# Reading an antibody interface on a GIY-YIG domain-containing protein

The starting design is an antibody Fv whose heavy chain (HC) and light chain (LC) both rest against a GIY-YIG domain-containing protein from a marine sediment metagenome.

Target sequence: MPLADLLMERFKVRTRAVENPKAVTKAKDTAQIILSNNPNRLGFVIVNLGAEVCYVGLTREIEAATRGIRLDANGGIVSMIWDEDFDMVAWGWWIIAASGTPAVYCIEIVEY

Starting design: VH: QVQLVQSGAEVKKPGSSVKVSCKASGYSFSNYNNHWVRQAPGQGLEWIGYINPLQDLAEYNQKFKDKATITADESTNTAYMELSSLRSEDTAVYYCARQLPGLDYWGQGTLVTVSS VL: DIQMTQSPSTLSASVGDRVTITCSASSSINNLHWYQQKPGKAPKLLIYTASNLASGVPARFSGSGSGTEFTLTISSLQPDDFATYYCHQDNDLPFTFGQGTKVEVK

Predicted structure:
Amino acid sequence: MPLADLLMERFKVRTRAVENPKAVTKAKDTAQIILSNNPNRLGFVIVNLGAEVCYVGLTREIEAATRGIRLDANGGIVSMIWDEDFDMVAWGWWIIAASGTPAVYCIEIVEY
Amino acid sequence: QVQLVQSGAEVKKPGSSVKVSCKASGYSFSNYNNHWVRQAPGQGLEWIGYINPLQDLAEYNQKFKDKATITADESTNTAYMELSSLRSEDTAVYYCARQLPGLDYWGQGTLVTVSS
Amino acid sequence: DIQMTQSPSTLSASVGDRVTITCSASSSINNLHWYQQKPGKAPKLLIYTASNLASGVPARFSGSGSGTEFTLTISSLQPDDFATYYCHQDNDLPFTFGQGTKVEVK
């Protein structure tokens, strides 16, 4: 049985992946939204593709090295999925850069 | 059915304040950001800010940070926006709206008129 | 701030016409939405995230675009479609709307 048929049969949902190339555009240590609050989000991946360290968190209250999930330069990653990480998947996520304007790549799984 | 019902129209003097309410029903209020958008007569839409009721966390358009205060009461499923130090240019229809990708449900709007 | 510029500001059209409205963002965005507003009414969501039709919206409405250029299309204009249309981004704070496009009877 294809996964889409299983999801519809068991959970009555359709899902899709959305790819979002982004960048940190705010000044050093200034928080910006990287994922908007979305109650339909079931999972996500955030990858730091840039040469500068990033930190992500659930509010604008992020501090380099002391408050936030560190995304190392050149491939630092965080991923979450609804059935392991629960409500955090659907919340808004914020990011700061230690410097520069690093590129950040996002993939989201959403129901529709 | 999802519904957002706002408080009634207000006529205010310059320098006073007003508090507009937005009562939600038909959905899990605390799980959605609630936004405020204004529209001056004959003008376009202007975003004021939002609140995340679960986190009790509001974000504002910098233009309105000293004008508007957005709050939420989870026990009554109601969002509020208070406008302070009212001036004539604050005359507008004020809408509340629910965020799901985009603003998918809107209140009926509240006309606030500021005149001497 | 991301500025949203719509074109045209006013459009005269007849029932049955194909109508195209464009929205340009001052920097690249992904979260672009379209709303319809009639006089005295709240806006109504038509299209979310550039190309997804909102619930209950007729199939004659479609959205396309990415990056900085987005388009709302009405394939065959109906009498109910004479209204003002707004684009909106909730990609970066502050969230912003385009200035609006009024579609009126030719």

Numbering runs sequentially along each chain, and residues without an HC or LC label belong to the target. HC CDR-H1 and CDR-H3 meet the target loop at N37–P39, while CDR-H2 covers L58–R60, W91 and W94. The LC reaches R16, I33, S36 and W94.

Every structure and outcome here is a computed prediction, not a laboratory measurement. Each candidate is compared with the parent sequence, the best design up to that point.

## HC N31E, HC N33R and LC Y48L

Q: Compared with the parent sequence, does this candidate have improved predicted binding?

A: No, it declines sharply, and no reliable pose emerges. In the parent, HC N33 packs against N37, HC N31 grazes N37 and P39, and framework residue LC Y48 brushes R16 and Y112. No single change can be blamed, and none is kept.

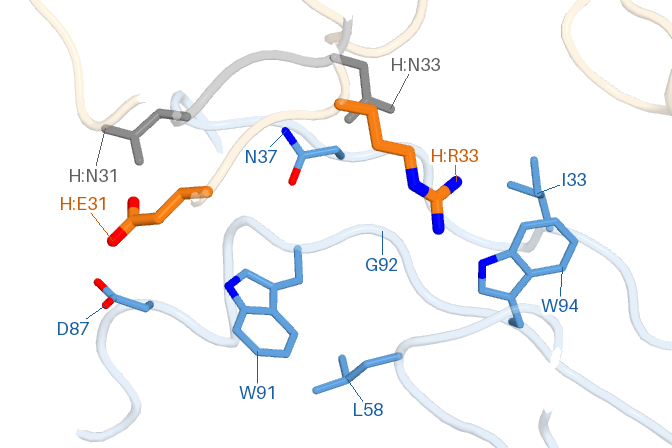
HC N33R and HC N31E near target N37, D87 and W91, with old side chains gray, new ones orange and target residues blue. Throughout, dashed lines are the polar contacts of just the one model drawn; the text follows the consensus of the predictions, so the two can differ.

## HC N31K

Q: Is predicted binding better after HC N31K, or not?

A: Better, yes. Where asparagine only grazed the loop, lysine packs against P39 and hydrogen-bonds to N37 through its own backbone. Its long side chain probably helps seat CDR-H1, outweighing a lost hydrogen bond between LC N31 and S36. This becomes the parent sequence.

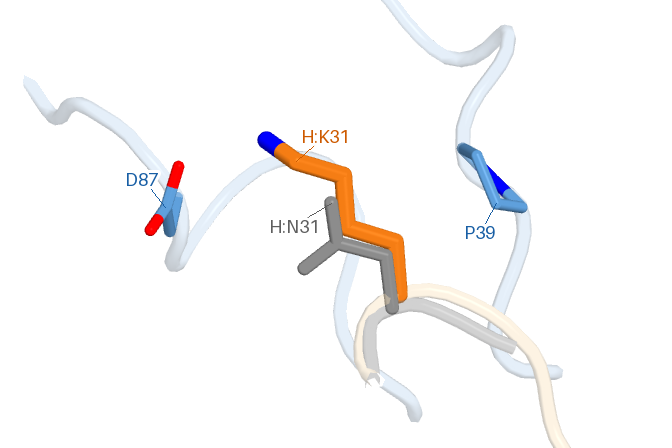
HC N31K with target P39 and D87.

## HC Y32L

Q: With HC Y32L, is modelled binding tightened or loosened?

A: Greatly loosened, by the look of it, with no dependable pose. The CDR-H1 tyrosine packs against P39. Aromatic rings stack well on proline, and leucine probably cannot replace that flat face. Tyrosine stays.

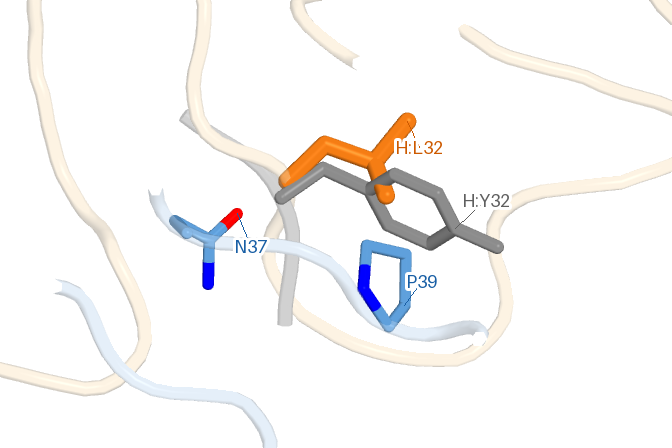
HC Y32L with target N37 and P39.

## HC Y50I

Q: Does the HC Y50I candidate improve on the parent's predicted binding?

A: No, it falls far behind and finds no convincing pose. This CDR-H2 tyrosine only skims I33 and W94, so its contacts do not explain the loss. It may support the neighboring binder loops, and it is retained.

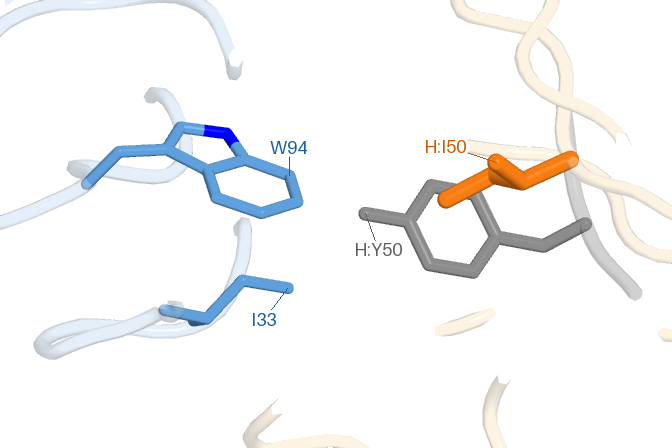
HC Y50I with target I33 and W94.

## HC L54Q

Q: After HC L54Q, is binding expected to be better, or not?

A: Better, yes. Leucine simply packs on W91, whereas glutamine packs against and hydrogen-bonds to both W91 and the helix residue D87. An amide seems to suit this partly polar patch. HC K31 also gains a salt bridge to D87 and HC N52 a hydrogen bond to N37, though LC N30 leaves N20. The change joins the parent sequence.

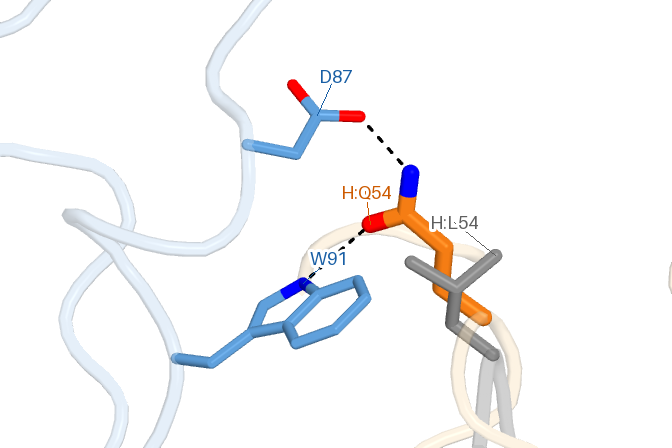
HC L54Q with target D87 and W91.

## LC L93I

Q: Does LC L93I tighten or loosen predicted binding?

A: Seemingly neither. Both isomers pack on I33 and W94 from CDR-L3, suggesting that this hydrophobic patch accepts either shape. The salt bridge from HC K31 to D87 disappears at no evident cost. Leucine remains.

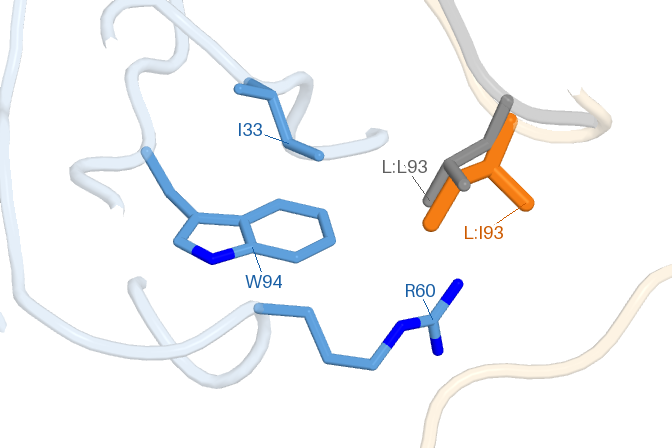
LC L93I with target I33, R60 and W94.

## HC L57G

Q: Against the parent sequence, does HC L57G improve modelled binding?

A: No, it declines. Leucine packs on T59, while glycine holds no lasting contact and may make CDR-H2 floppier. HC K31 and HC N52 lose their hydrogen bonds to N37, and LC F95 leaves I33. New contacts with N40, R16 and S36 apparently fail to compensate, so leucine stays.

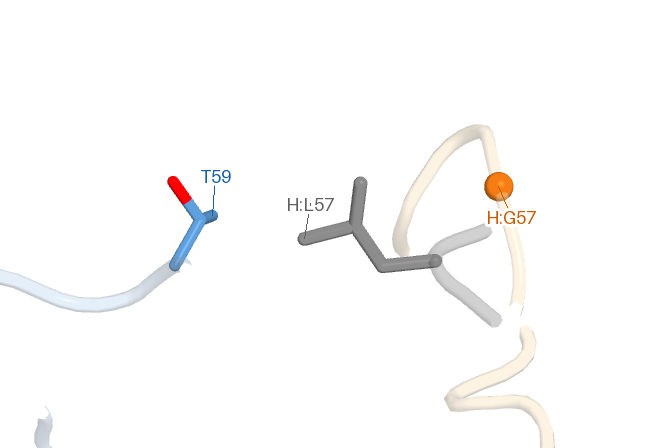
HC L57G with target T59.

## HC L100G

Q: Is computed binding better after HC L100G, or not?

A: It is much worse. The CDR-H3 leucine packs on P39, but glycine merely brushes N37–P39, probably leaving a gap. HC K31 and HC N52 lose their hydrogen bonds to N37, although HC Q99 gains contact there and LC D90 bonds to S36. The change is dropped.

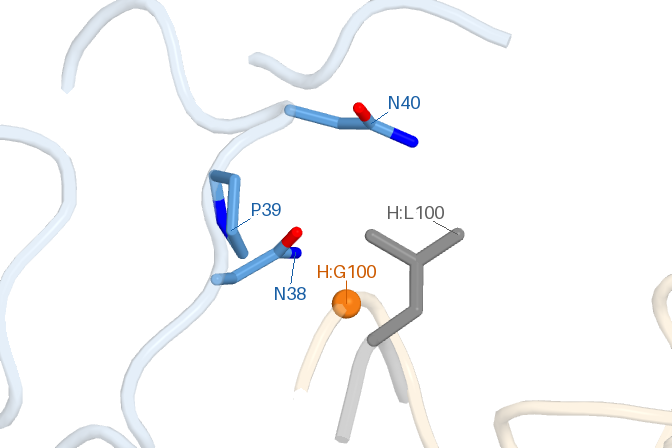
HC L100G with target N38, P39 and N40.

## LC N31D

Q: With LC N31D, is predicted binding tightened or loosened?

A: Neither, it seems. The CDR-L1 asparagine hardly reaches S36, while aspartate packs against K22 and forms a salt bridge with it. Such a pair may only repay the cost of shedding water. The parent sequence stands.

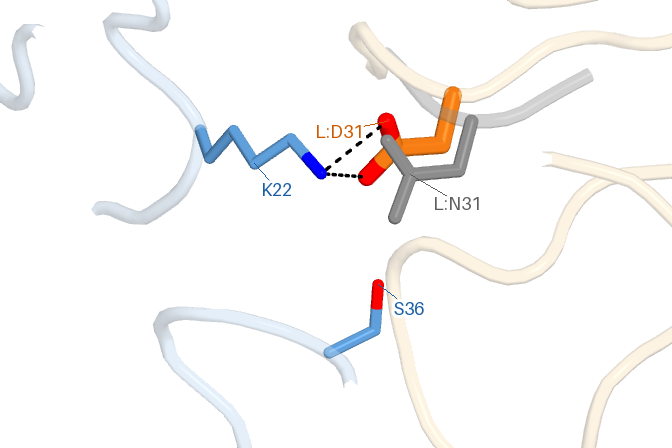
LC N31D with target K22 and S36.

## HC L100D

Q: Does the HC L100D candidate show improved predicted binding over the parent?

A: No, it weakens. Aspartate trades the packing on P39 for a hydrogen bond to N40. HC K31 loses its bond to N37, while LC D90 gains one to S36. Together with the glycine result, this suggests the site needs nonpolar bulk. Leucine is kept.

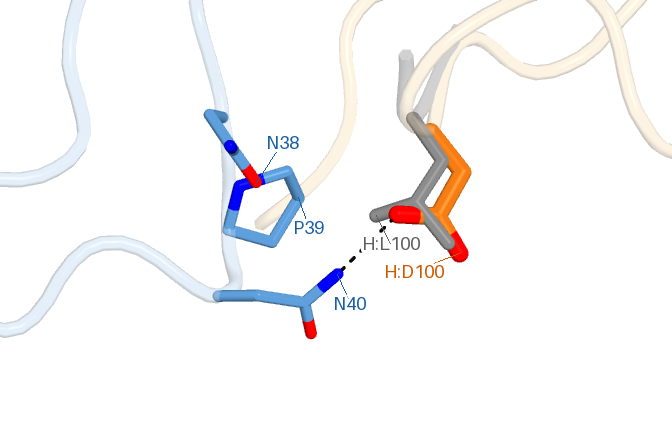
HC L100D with target N38, P39 and N40.

## HC E59V

Q: After HC E59V, is modelled binding better, or not?

A: No, it's worse. Valine preserves this CDR-H2 position's packing on W94 but cannot form glutamate's salt bridge with R60. The missing charge is the likely cause, and glutamate stays.

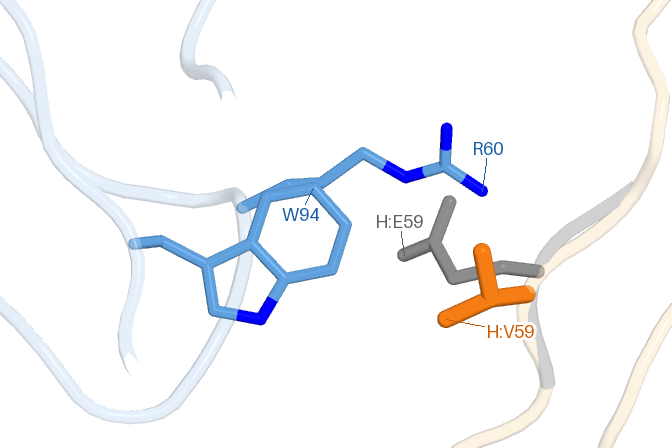
HC E59V with target R60 and W94.

## HC N33D, LC N91V and LC D92E

Q: Do these changes together tighten or loosen predicted binding?

A: They tighten it, by the look of it. HC D33 packs on N37 as asparagine did. In CDR-L3, LC N91 only grazed I33, whereas valine packs on Q32 and forms a backbone-to-backbone hydrogen bond with I33. LC D92 only grazed T25, whereas the longer glutamate packs against K26 and forms a salt bridge.

Elsewhere, HC Q99 bonds to the N37 backbone, HC E59 packs on R60, and HC L100 shifts from P39 to N38. The HC K31 bridge to D87 and LC L93 packing on I33 are lost. The CDR-L3 contacts plausibly help, but no change is tested alone. All three enter the parent sequence.

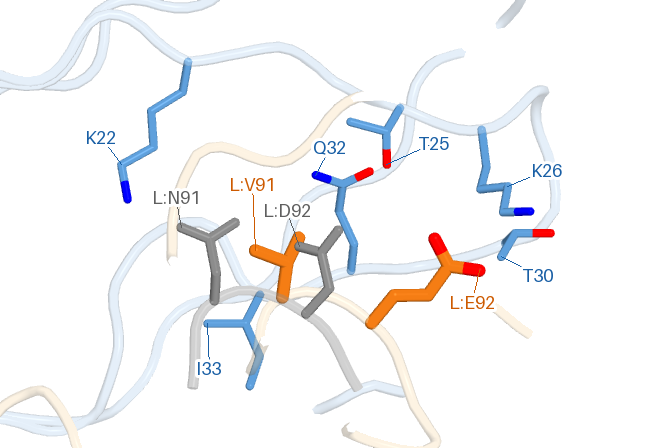
LC D92E and LC N91V with target T25, K26, Q32 and I33.

## HC E59F

Q: Compared with the parent sequence, does HC E59F improve expected binding?

A: No, it declines. Phenylalanine packs on both R60 and W94 but forfeits the salt bridge. As with valine, packing seems a poor substitute for a negative charge beside R60. Glutamate remains.

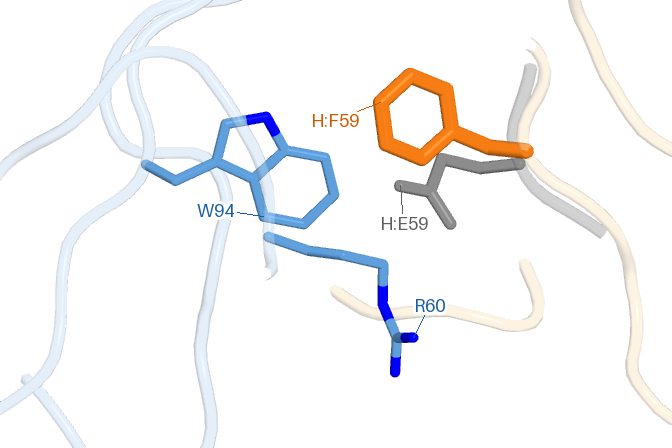
HC E59F with target R60 and W94.

## HC Q55N

Q: Is predicted binding better after HC Q55N, or not?

A: It is far worse. Asparagine still packs on W91, but HC N52 and HC Q99 lose their hydrogen bonds to N37, even as HC K31 regains its bridge to D87. The shorter side chain may reseat CDR-H2, though the local contacts hardly explain so large a drop. Glutamine is retained.

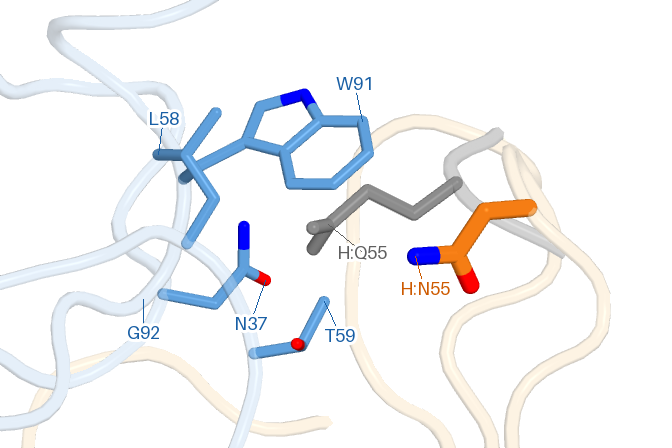
HC Q55N with target N37, L58 and W91.

## HC Q54I, HC L57N and LC F95V

Q: With these changes, is modelled binding tightened or loosened?

A: Much loosened, it appears, and the pose moves. HC I54 still packs on W91 but lacks glutamine's hydrogen bonds to D87 and W91. HC N57 only skims T59, where leucine packed, and LC V95 loses phenylalanine's hold on I33. Packing on P39, N38 and Q32 also thins, though LC L93 returns to I33. The blame cannot be divided, and no change is kept.

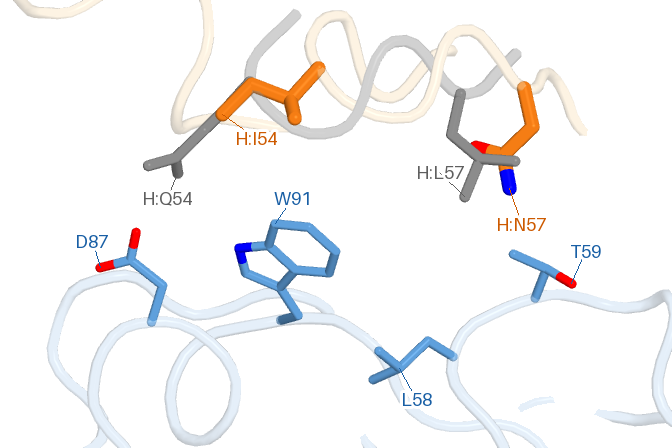
HC Q54I and HC L57N with target T59, D87 and W91.

## What this target wants from a binder

The best design carries HC N31K, HC N33D, HC L54Q, LC N91V and LC D92E. Its predicted binding is far better than the starting design's, and its modelled interface is moderately confident.

Final design: VH: QVQLVQSGAEVKKPGSSVKVSCKASGYSFSKYDNHWVRQAPGQGLEWIGYINPQQDLAEYNQKFKDKATITADESTNTAYMELSSLRSEDTAVYYCARQLPGLDYWGQGTLVTVSS VL: DIQMTQSPSTLSASVGDRVTITCSASSSINNLHWYQQKPGKAPKLLIYTASNLASGVPARFSGSGSGTEFTLTISSLQPDDFATYYCHQDVELPFTFGQGTKVEVK

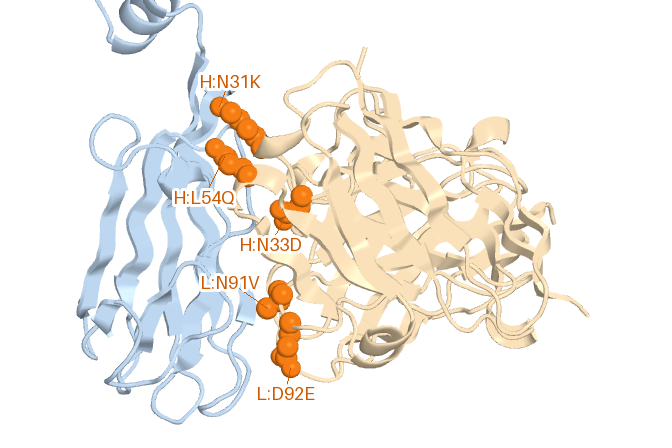
The whole final complex, with the target pale blue, the binder pale orange and side chains that differ from the start as orange spheres.

At the N37–P39 loop, the predictions favor lysine at HC 31, an aromatic ring at HC 32 and nonpolar bulk at HC 100, along with hydrogen bonds to N37. In CDR-H2 they favor glutamines at HC 54 and HC 55 beside W91, leucine at HC 57 against T59, and glutamate at HC 59 opposite R60. In CDR-L3, either leucine or isoleucine serves at LC 93, while LC V91, LC E92 and LC F95 have support only from combined changes.

The predictions argue against trimming packing residues to glycine, removing the charge at HC 59, shortening HC Q55, or replacing HC Y50 on the grounds that it touches so little. They also caution that an extra salt bridge, such as the one to K22, need not improve a design.